The target was a glutathione peroxidase from Sporadotrichida. The site on it was formed mostly by loops, with a few helical residues, and mixed leucines and prolines with polar and charged side chains.

Target sequence: MATSFDSLFEIGAVDIDGQVINKLGDLLYGKKCILVTNTASLSPHANMNFRSLQELYEKYESKGLEILAFPCNQFHKQEPLNDNEIKVNAQEKYDVTFPMFSKAKVNGVEESEVFKFLKSKSSWLVEHIHNKDNDQAHFKIKDIPGNFTKFLVDRNGRVTDCLIGEGEDPIKLEQRIRKLLDISGMV

Starting design, a 67-residue minibinder: MDIEKLLKEIVKDVETEKELAEAFDNLYKFIYLRAKAKGEEDSEEIIELMKKIHDIFEEFKEERRKQ

Backbone model:
């Protein structure tokens, strides 16, 4: 079913401390680029993903980047921890300072309205970066395919980019992030 | 066989942290799929095994940085 929302800013969420955010626009006011991703603490790719996300955040937060991380246990049960454990793990291992949210489903019944929106607005933006021996580079997202799927959202709350693959380093999005932030220097 | 010893043998030729993560991710998926086939993927035993393997992965990663 298509979402009724036209912008990420219209959608509510619950943060990892259980605090209800009725509209993400209240959190995202003034931001120029929003990276949204689903996470899993026990993924062997978690270290690389969290470290690179935190590095991007430290570099670009003051320039208008926000990062929204949604823990999810739907991919091989790699997020079995509760919200407090997830929060503590991210803070202690990776010094995470970007917003994290209450553990959510990203596919199927009771899926997050955020991920329902992201999927519905990005079915034509799929890129399969590491498939050089396979011609699956262009396919529609019907479901989130795995841990650490990354979406870029612009200042109007519209999806602009997607990076699929839990082994795909978020740093690969840096040039696209810089473009959304209106920062020159593709050197 | 001791699971840590088995894991060390599986990854002995792995050179990069990325390759190490891929090897452990394949192991997690294998364990998950095997447990799912038996309807046991949500059992406390499987969850604790997954946590233990993650701790071993972090230990191997740290050992390689020191050497």
């Amino acid at each position: 079913m298509a979402t009724s929302f036209d912008s990420l800013f219209e959608i509510g969420a619950v943060d990892i401390d259980g605090q209800v955010i009725n509209k993400l626009g209240d959190l995202l006011y003034g931001k120029k680029c929003i990276l949204v991703t689903n996470t899993a603490s026990l993924s062997p790719h978690a270290n690389m993903n969290f470290r690179s996300l935190q590095e991007l955040y430290e570099k670009y937060e003051s320039k208008g980047l926000e990062i929204l991380a949604f823990p999810c246990n739907q991919f091989h049960k790699q997020e079995p921890l509760n919200d407090n454990e997830i929060k503590v793990n991210a803070q202690e291992k990776y010094d995470v300072t970007f917003p994290m949210f209450s553990k959510a489903k990203v596919n199927g019944v009771e899926e997050s309205e955020v991920f329902k929106f992201l999927k519905s607005k990005s079915s034509w933006l799929v890129e399969h970066i590491h498939n050089k021996d396979n011609d699956q580079a262009h396919f529609k997202i019907k479901d989130i395919p795995g841990n650490f799927t990354k979406f870029l959202v612009d200042r109007n709350g519209r999806v602009t980019d997607c990076l699929i693959g839990e082994g795909e380093d978020p740093i690969k999005l840096e040039q696209r992030i810089r473009k959304l932030l209106d920062i020159s220097g593709m050197v | 066989m001791d699971i840590e010893k088995l894991l060390k043998e599986i990854v002995k030729d792995v050179e990069t942290e990325k390759e190490l993560a891929e090897a452990f991710d394949n192991l997690y998926k294998f364990i998950y799929l095997r447990a799912k086939a038996k309807g046991e993927e949500d059992s406390e035993e499987i969850i604790e095994l997954m946590k233990k393997i993650h701790d071993i992965f972090e230990e191997f990663k740290e050992e390689r940085r020191k050497q």

All structures and changes in binding described here were computed by a model assessing predicted interfaces, and none was measured.

Round 1 made I46Y in the binder's third helix, and predicted affinity increased. The starting design had no reliable placement on the target, whereas Y46 formed a hydrogen bond to the backbone of target H76. Tyrosine offers reach and a hydroxyl that isoleucine lacks, which probably helped anchor the binder against this loop. This became the best design so far.

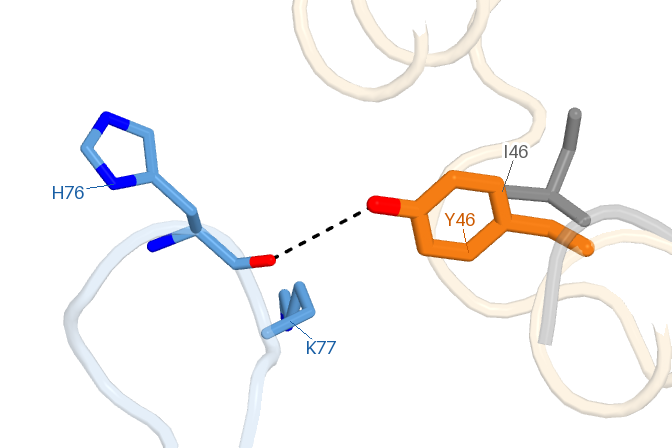
I46Y beside target H76 and K77, with the old side chain in gray, the new one in orange and target residues in blue. Throughout, dashed lines are the polar contacts of just the one model drawn; the text goes by what most predictions agree on, which may be fewer bonds.

Round 2 tried E22D in helix 2, and computed binding stayed about level. E22 had no consistent partner, and the shorter D22 only grazed target H45, while binder D25 lost its packing against target P44. Exchanging one acid for another at the margin seemed to matter little, and E22 was retained.

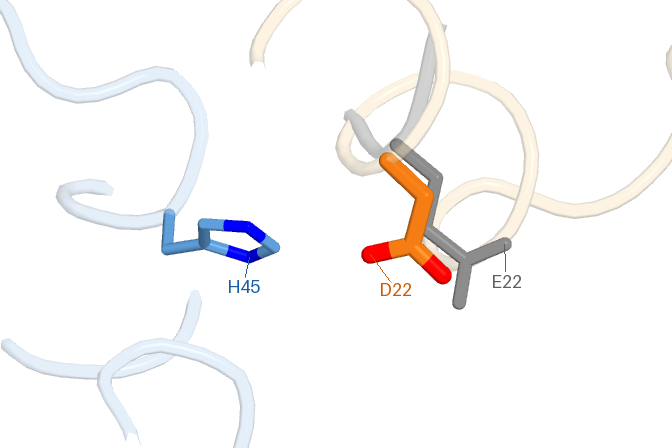
E22D shown with target H45.

In round 3, F24V, Y32S and F57M together made the modelled interaction much weaker. Binder F24 and F57 had rested against target P44, and Y32 against target H76 and K77; afterwards the binder could not be placed with confidence. Aromatic rings give proline and histidine broad surfaces to lie against, so losing three plausibly stripped away too much packing. Their separate costs were unknown, and all three mutations were dropped.

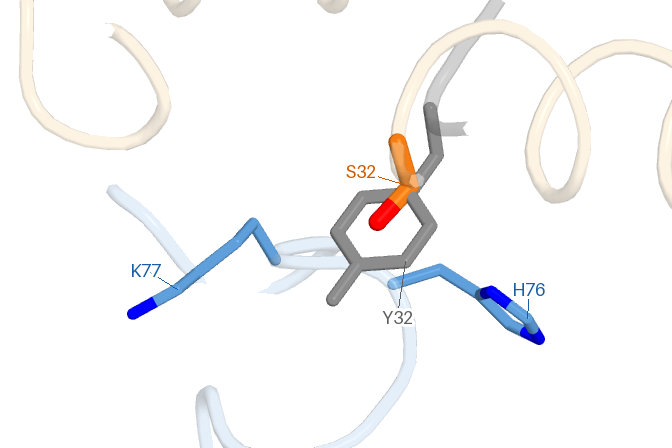
Y32S shown with target H76 and K77.

Round 4 paired F24L with D42N, and predicted affinity decreased sharply. F24 had packed against target P44, and D42, in a binder loop, had formed a salt bridge with target K77. The variant had no dependable pose. Leucine lacks the flat ring and asparagine lacks the charge, so either loss, or both, could have been responsible. Neither mutation was kept.

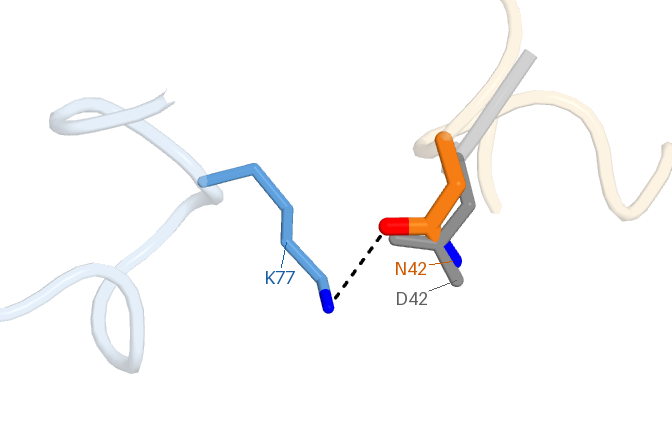
D42N shown with target K77.

Y28V and Y46R, combined in round 5, were strongly disfavored by the calculation. Binder Y28 had lain against target P44 and Y46 had bonded to the backbone of target H76, but the model now found no convincing arrangement. Valine may have been too short to reach the proline, and arginine would have brought positive charge near target K77. The pair was discarded.

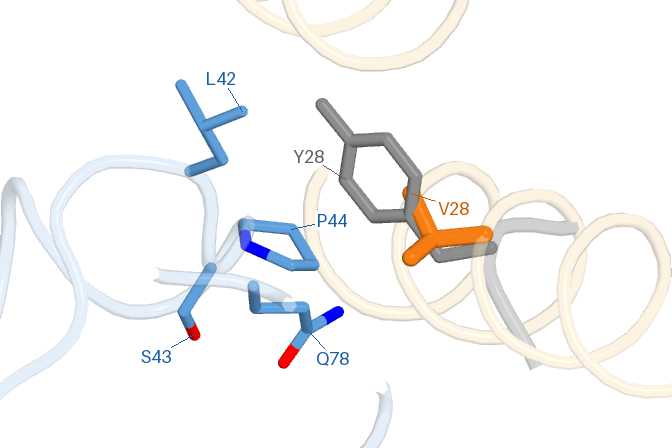
Y28V, laid onto the earlier design's pose, with target L42, S43, P44 and Q78.

Round 6 introduced Y28F and M50V, and computed binding went up by a large margin. F28 kept the contact with target P44 and added Q78. Where M50 had only brushed target L42 and Q78, V50 packed against L42. A ring without a hydroxyl and a compact, branched side chain may have fitted this largely nonpolar patch more closely, though neither could be credited alone. The gain came despite binder D25 leaving target P44 and binder H54 losing a hydrogen bond to target K93. Both mutations joined I46Y in the best design so far.

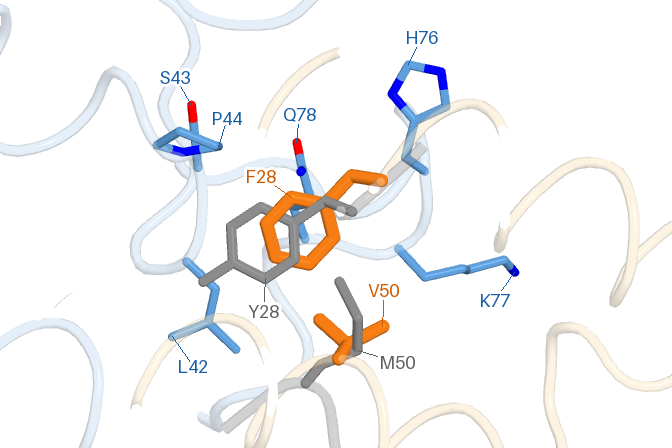
Y28F and M50V among target L42, S43, P44, H76, K77 and Q78.

With K66A in round 7, predicted affinity was essentially unchanged. Neither lysine nor alanine made a lasting target contact from this spot near the end of helix 3, consistent with a position outside the interface. The mutation was not carried forward.

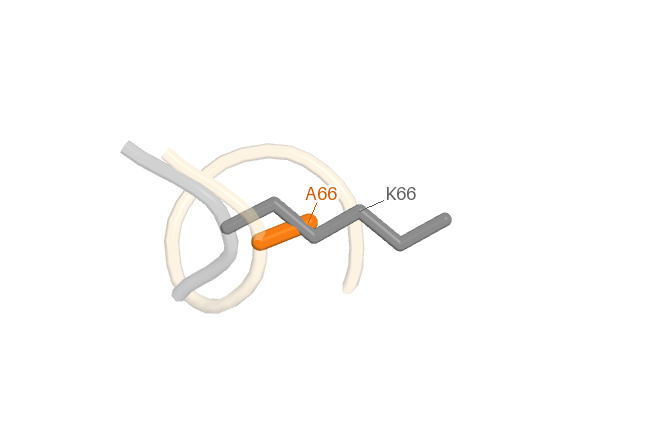
K66A, with no target residue near enough to be drawn.

Round 8 combined A21Q, E41S and F57G, and computed binding went down steeply. Binder position 21 traded packing against target P44 for H45, while loop position 41 still only skimmed target K77. G57 lost the contact that F57 had made with P44. Elsewhere, binder K51 gained packing against target L42 and binder K61 a hydrogen bond to the P44 backbone, but these did not compensate. Uncovering the proline was a plausible cause, and glycine may also have loosened helix 3. The set was rejected.

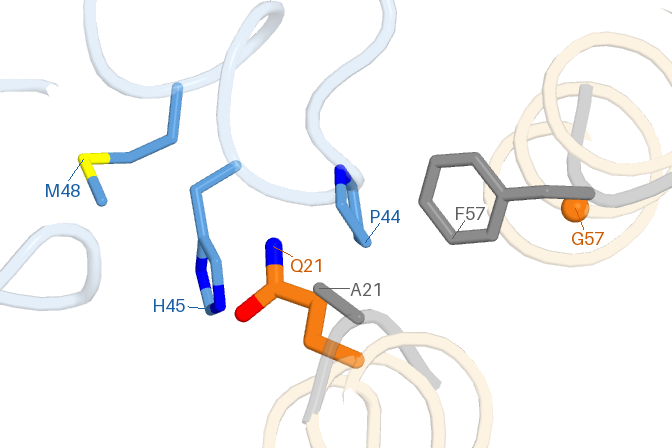
A21Q and F57G shown with target P44, H45 and M48.

Round 9 tested V50A alone, and the modelled interaction got far weaker. Valine had sat against target L42, which alanine scarcely reached. Removing two methyl groups probably left a gap in the hydrophobic packing. Since the longer methionine had also made little contact, shape seemed to count as well as size, and V50 stayed.

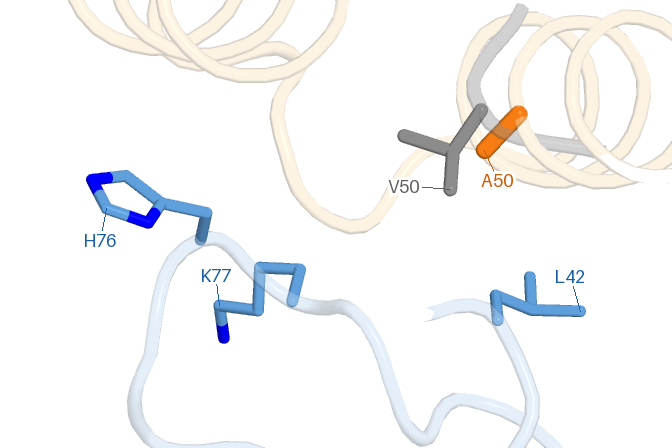
V50A shown with target L42, H76 and K77.

In round 10, F28W decreased predicted affinity. Tryptophan still met target P44 but gave up phenylalanine's contact with target Q78. Tyrosine had lacked that contact too, suggesting that a plain phenyl ring fitted between the two residues better than the larger aromatics did. F28 was retained.

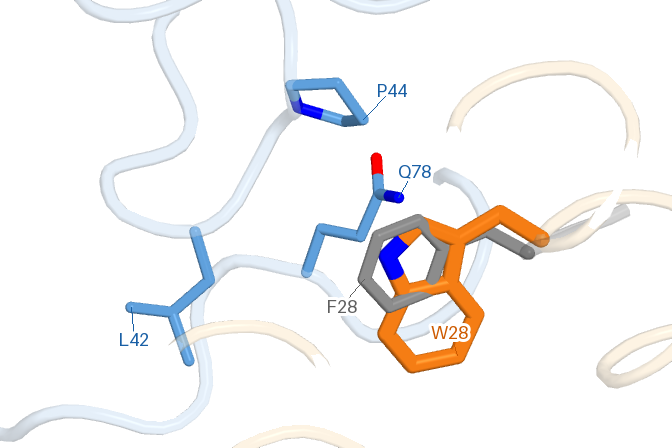
F28W shown with target L42, P44 and Q78.

Round 11 made K18S in helix 2, and the calculation showed no real preference. The lysine had made only glancing contact with target G167, and serine had no regular partner. So light a touch apparently contributed little, and the best design so far stood.

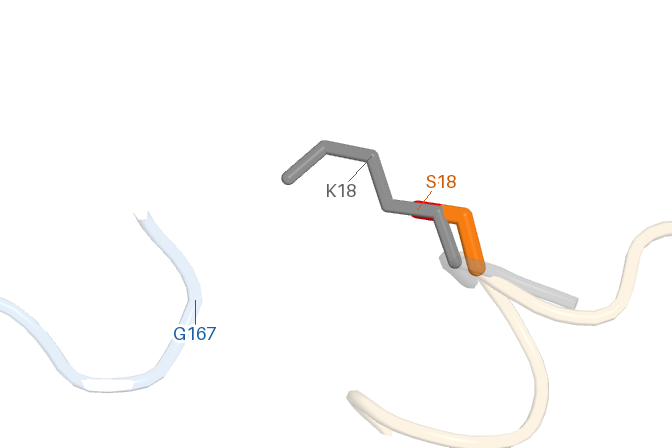
K18S shown with target G167.

Round 12 brought V11T, K51F and F57H, and the modelled interaction got stronger. Binder K51 had hardly reached target L42, P80 and L81, whereas F51 packed against all three. H57 preserved the contact with target P44, and position 11, in helix 1, stayed out of the interface. Binder D25 gained packing against P44 and a hydrogen bond to target H45, while binder Y32 and I47 lost their respective contacts with target K77 and P80. Matching a nonpolar patch with phenylalanine in place of a charged lysine was the likeliest explanation, but no variant isolated it. All three mutations were carried forward.

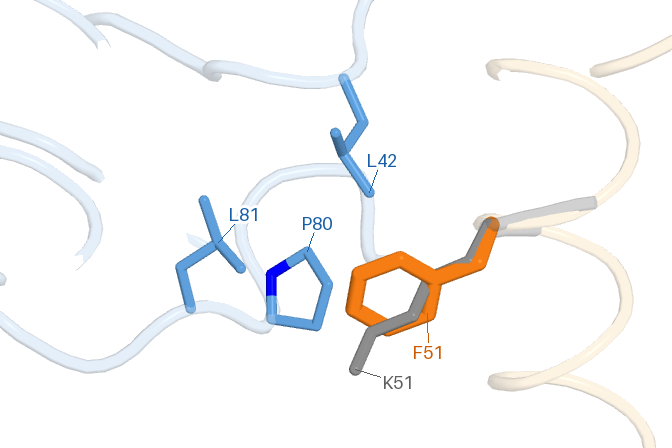
K51F shown with target L42, P80 and L81.

K8R and D25H, in round 13, left computed binding about where it was. Binder position 8 had no persistent target contact either way. D25 had packed against target P44 and H45 and hydrogen-bonded to H45, but its negative charge lay close to that of target E166. H25 packed against all three without the hydrogen bond. Relief of the repulsion may have balanced the lost bond, and neither mutation was adopted.

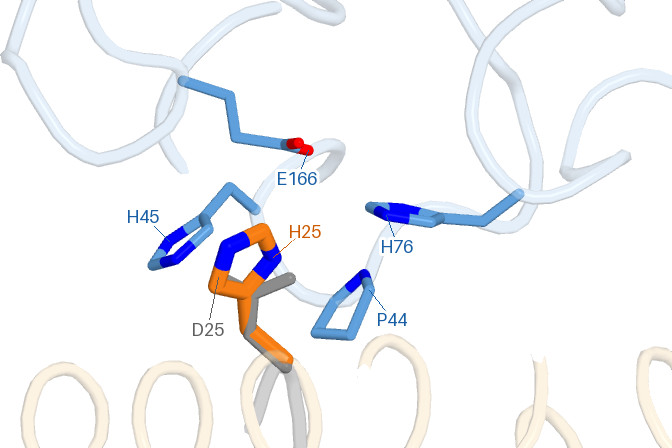
D25H shown with target P44, H45, H76 and E166.

Round 14 joined E17A with Y32M, and predicted affinity decreased. Alanine removed the hydrogen bond from binder E17 to target N47, while M32 kept tyrosine's contact with target H76 and added K77. Binder K18 gained a hydrogen bond to the backbone of target G167 and binder V50 reached target Q78, but binder D25 came away from target P44. The new contacts may have been worth less than the N47 bond or the aromatic ring, although the contacts alone did not settle this. Both mutations were set aside.

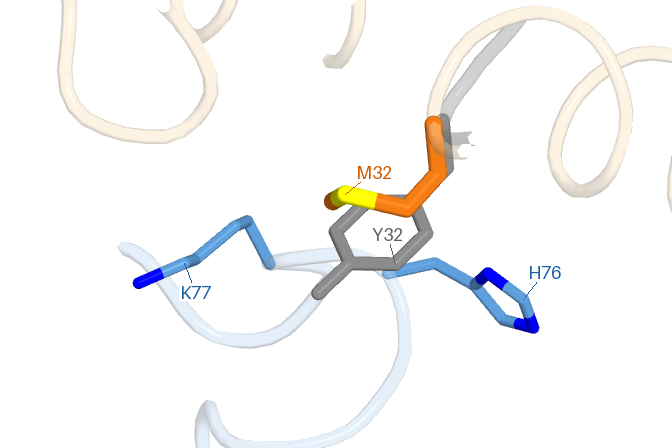
Y32M shown with target H76 and K77.

Round 15 tried Y32F with Y46N, which the calculation heavily disfavored. Binder Y32 had rested on target H76, and Y46 had bonded to that residue's backbone while packing against target K77. The variant no longer had a well-defined position on the target. Asparagine was probably too short to stand in for Y46, in keeping with round 1, though losing the Y32 hydroxyl could also have contributed. The pair was not kept.

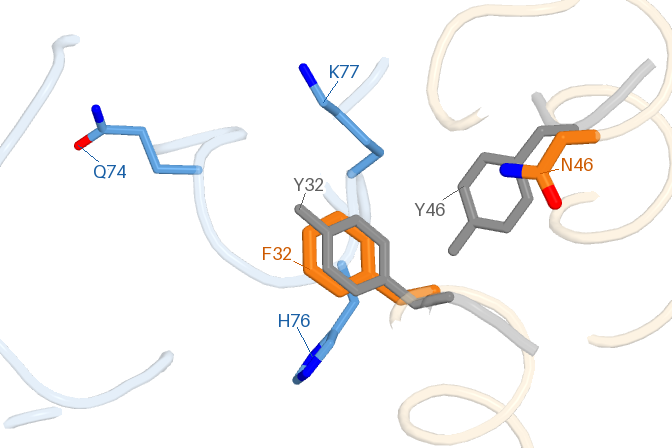
Y46N and Y32F, laid onto the earlier design's pose, with target Q74, H76 and K77.

The best design overall came from round 12 and carried V11T, Y28F, I46Y, M50V, K51F and F57H. Its predicted affinity was far higher than that of the start, and its interface was modelled with confidence.

Final sequence: MDIEKLLKEITKDVETEKELAEAFDNLFKFIYLRAKAKGEEDSEEYIELVFKIHDIHEEFKEERRKQ

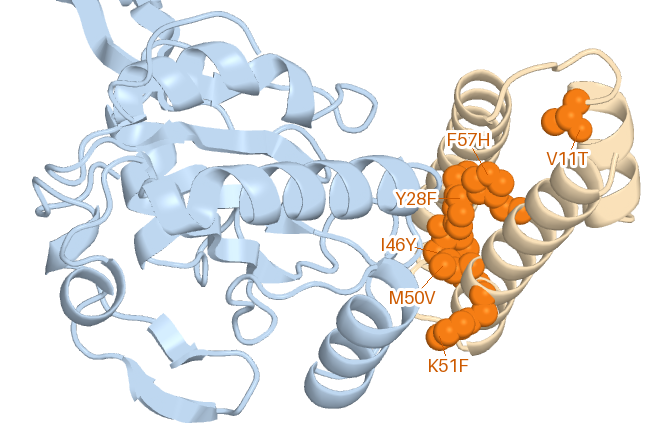
The whole final complex, with the target in pale blue, the binder in pale orange and side chains that differ from the start as orange spheres.

The predictions favored a binder whose second and third helices covered the target's prolines and leucines with well-fitted side chains. Around target P44, that meant rings at binder positions 24, 28 and 57, with F28 also reaching target Q78. Target L42 was best served by a compact, branched valine at binder position 50, accompanied by H54 and by a phenylalanine at 51 that extended over target P80 and L81.

At the target's H76 and K77 loop, the calculation favored tyrosine at binder position 46, able to hydrogen-bond to the backbone, with K29, Y32 and I47 packing nearby. Binder acids supplied the other polar links: D42 to target K77, E58 to K93, E17 to N47 and the apparently replaceable D25 to H45. Single mutations supported the choices at positions 28, 46 and 50, while the rest depended on combined mutations or contacts alone.

The predictions argued against shrinking V50 to alanine or enlarging F28 to tryptophan, and against combinations that removed rings around target P44, replaced Y46 or neutralized D42 or E17. Mutations at the binder's peripheral positions 18, 22 and 66 offered no computed gain.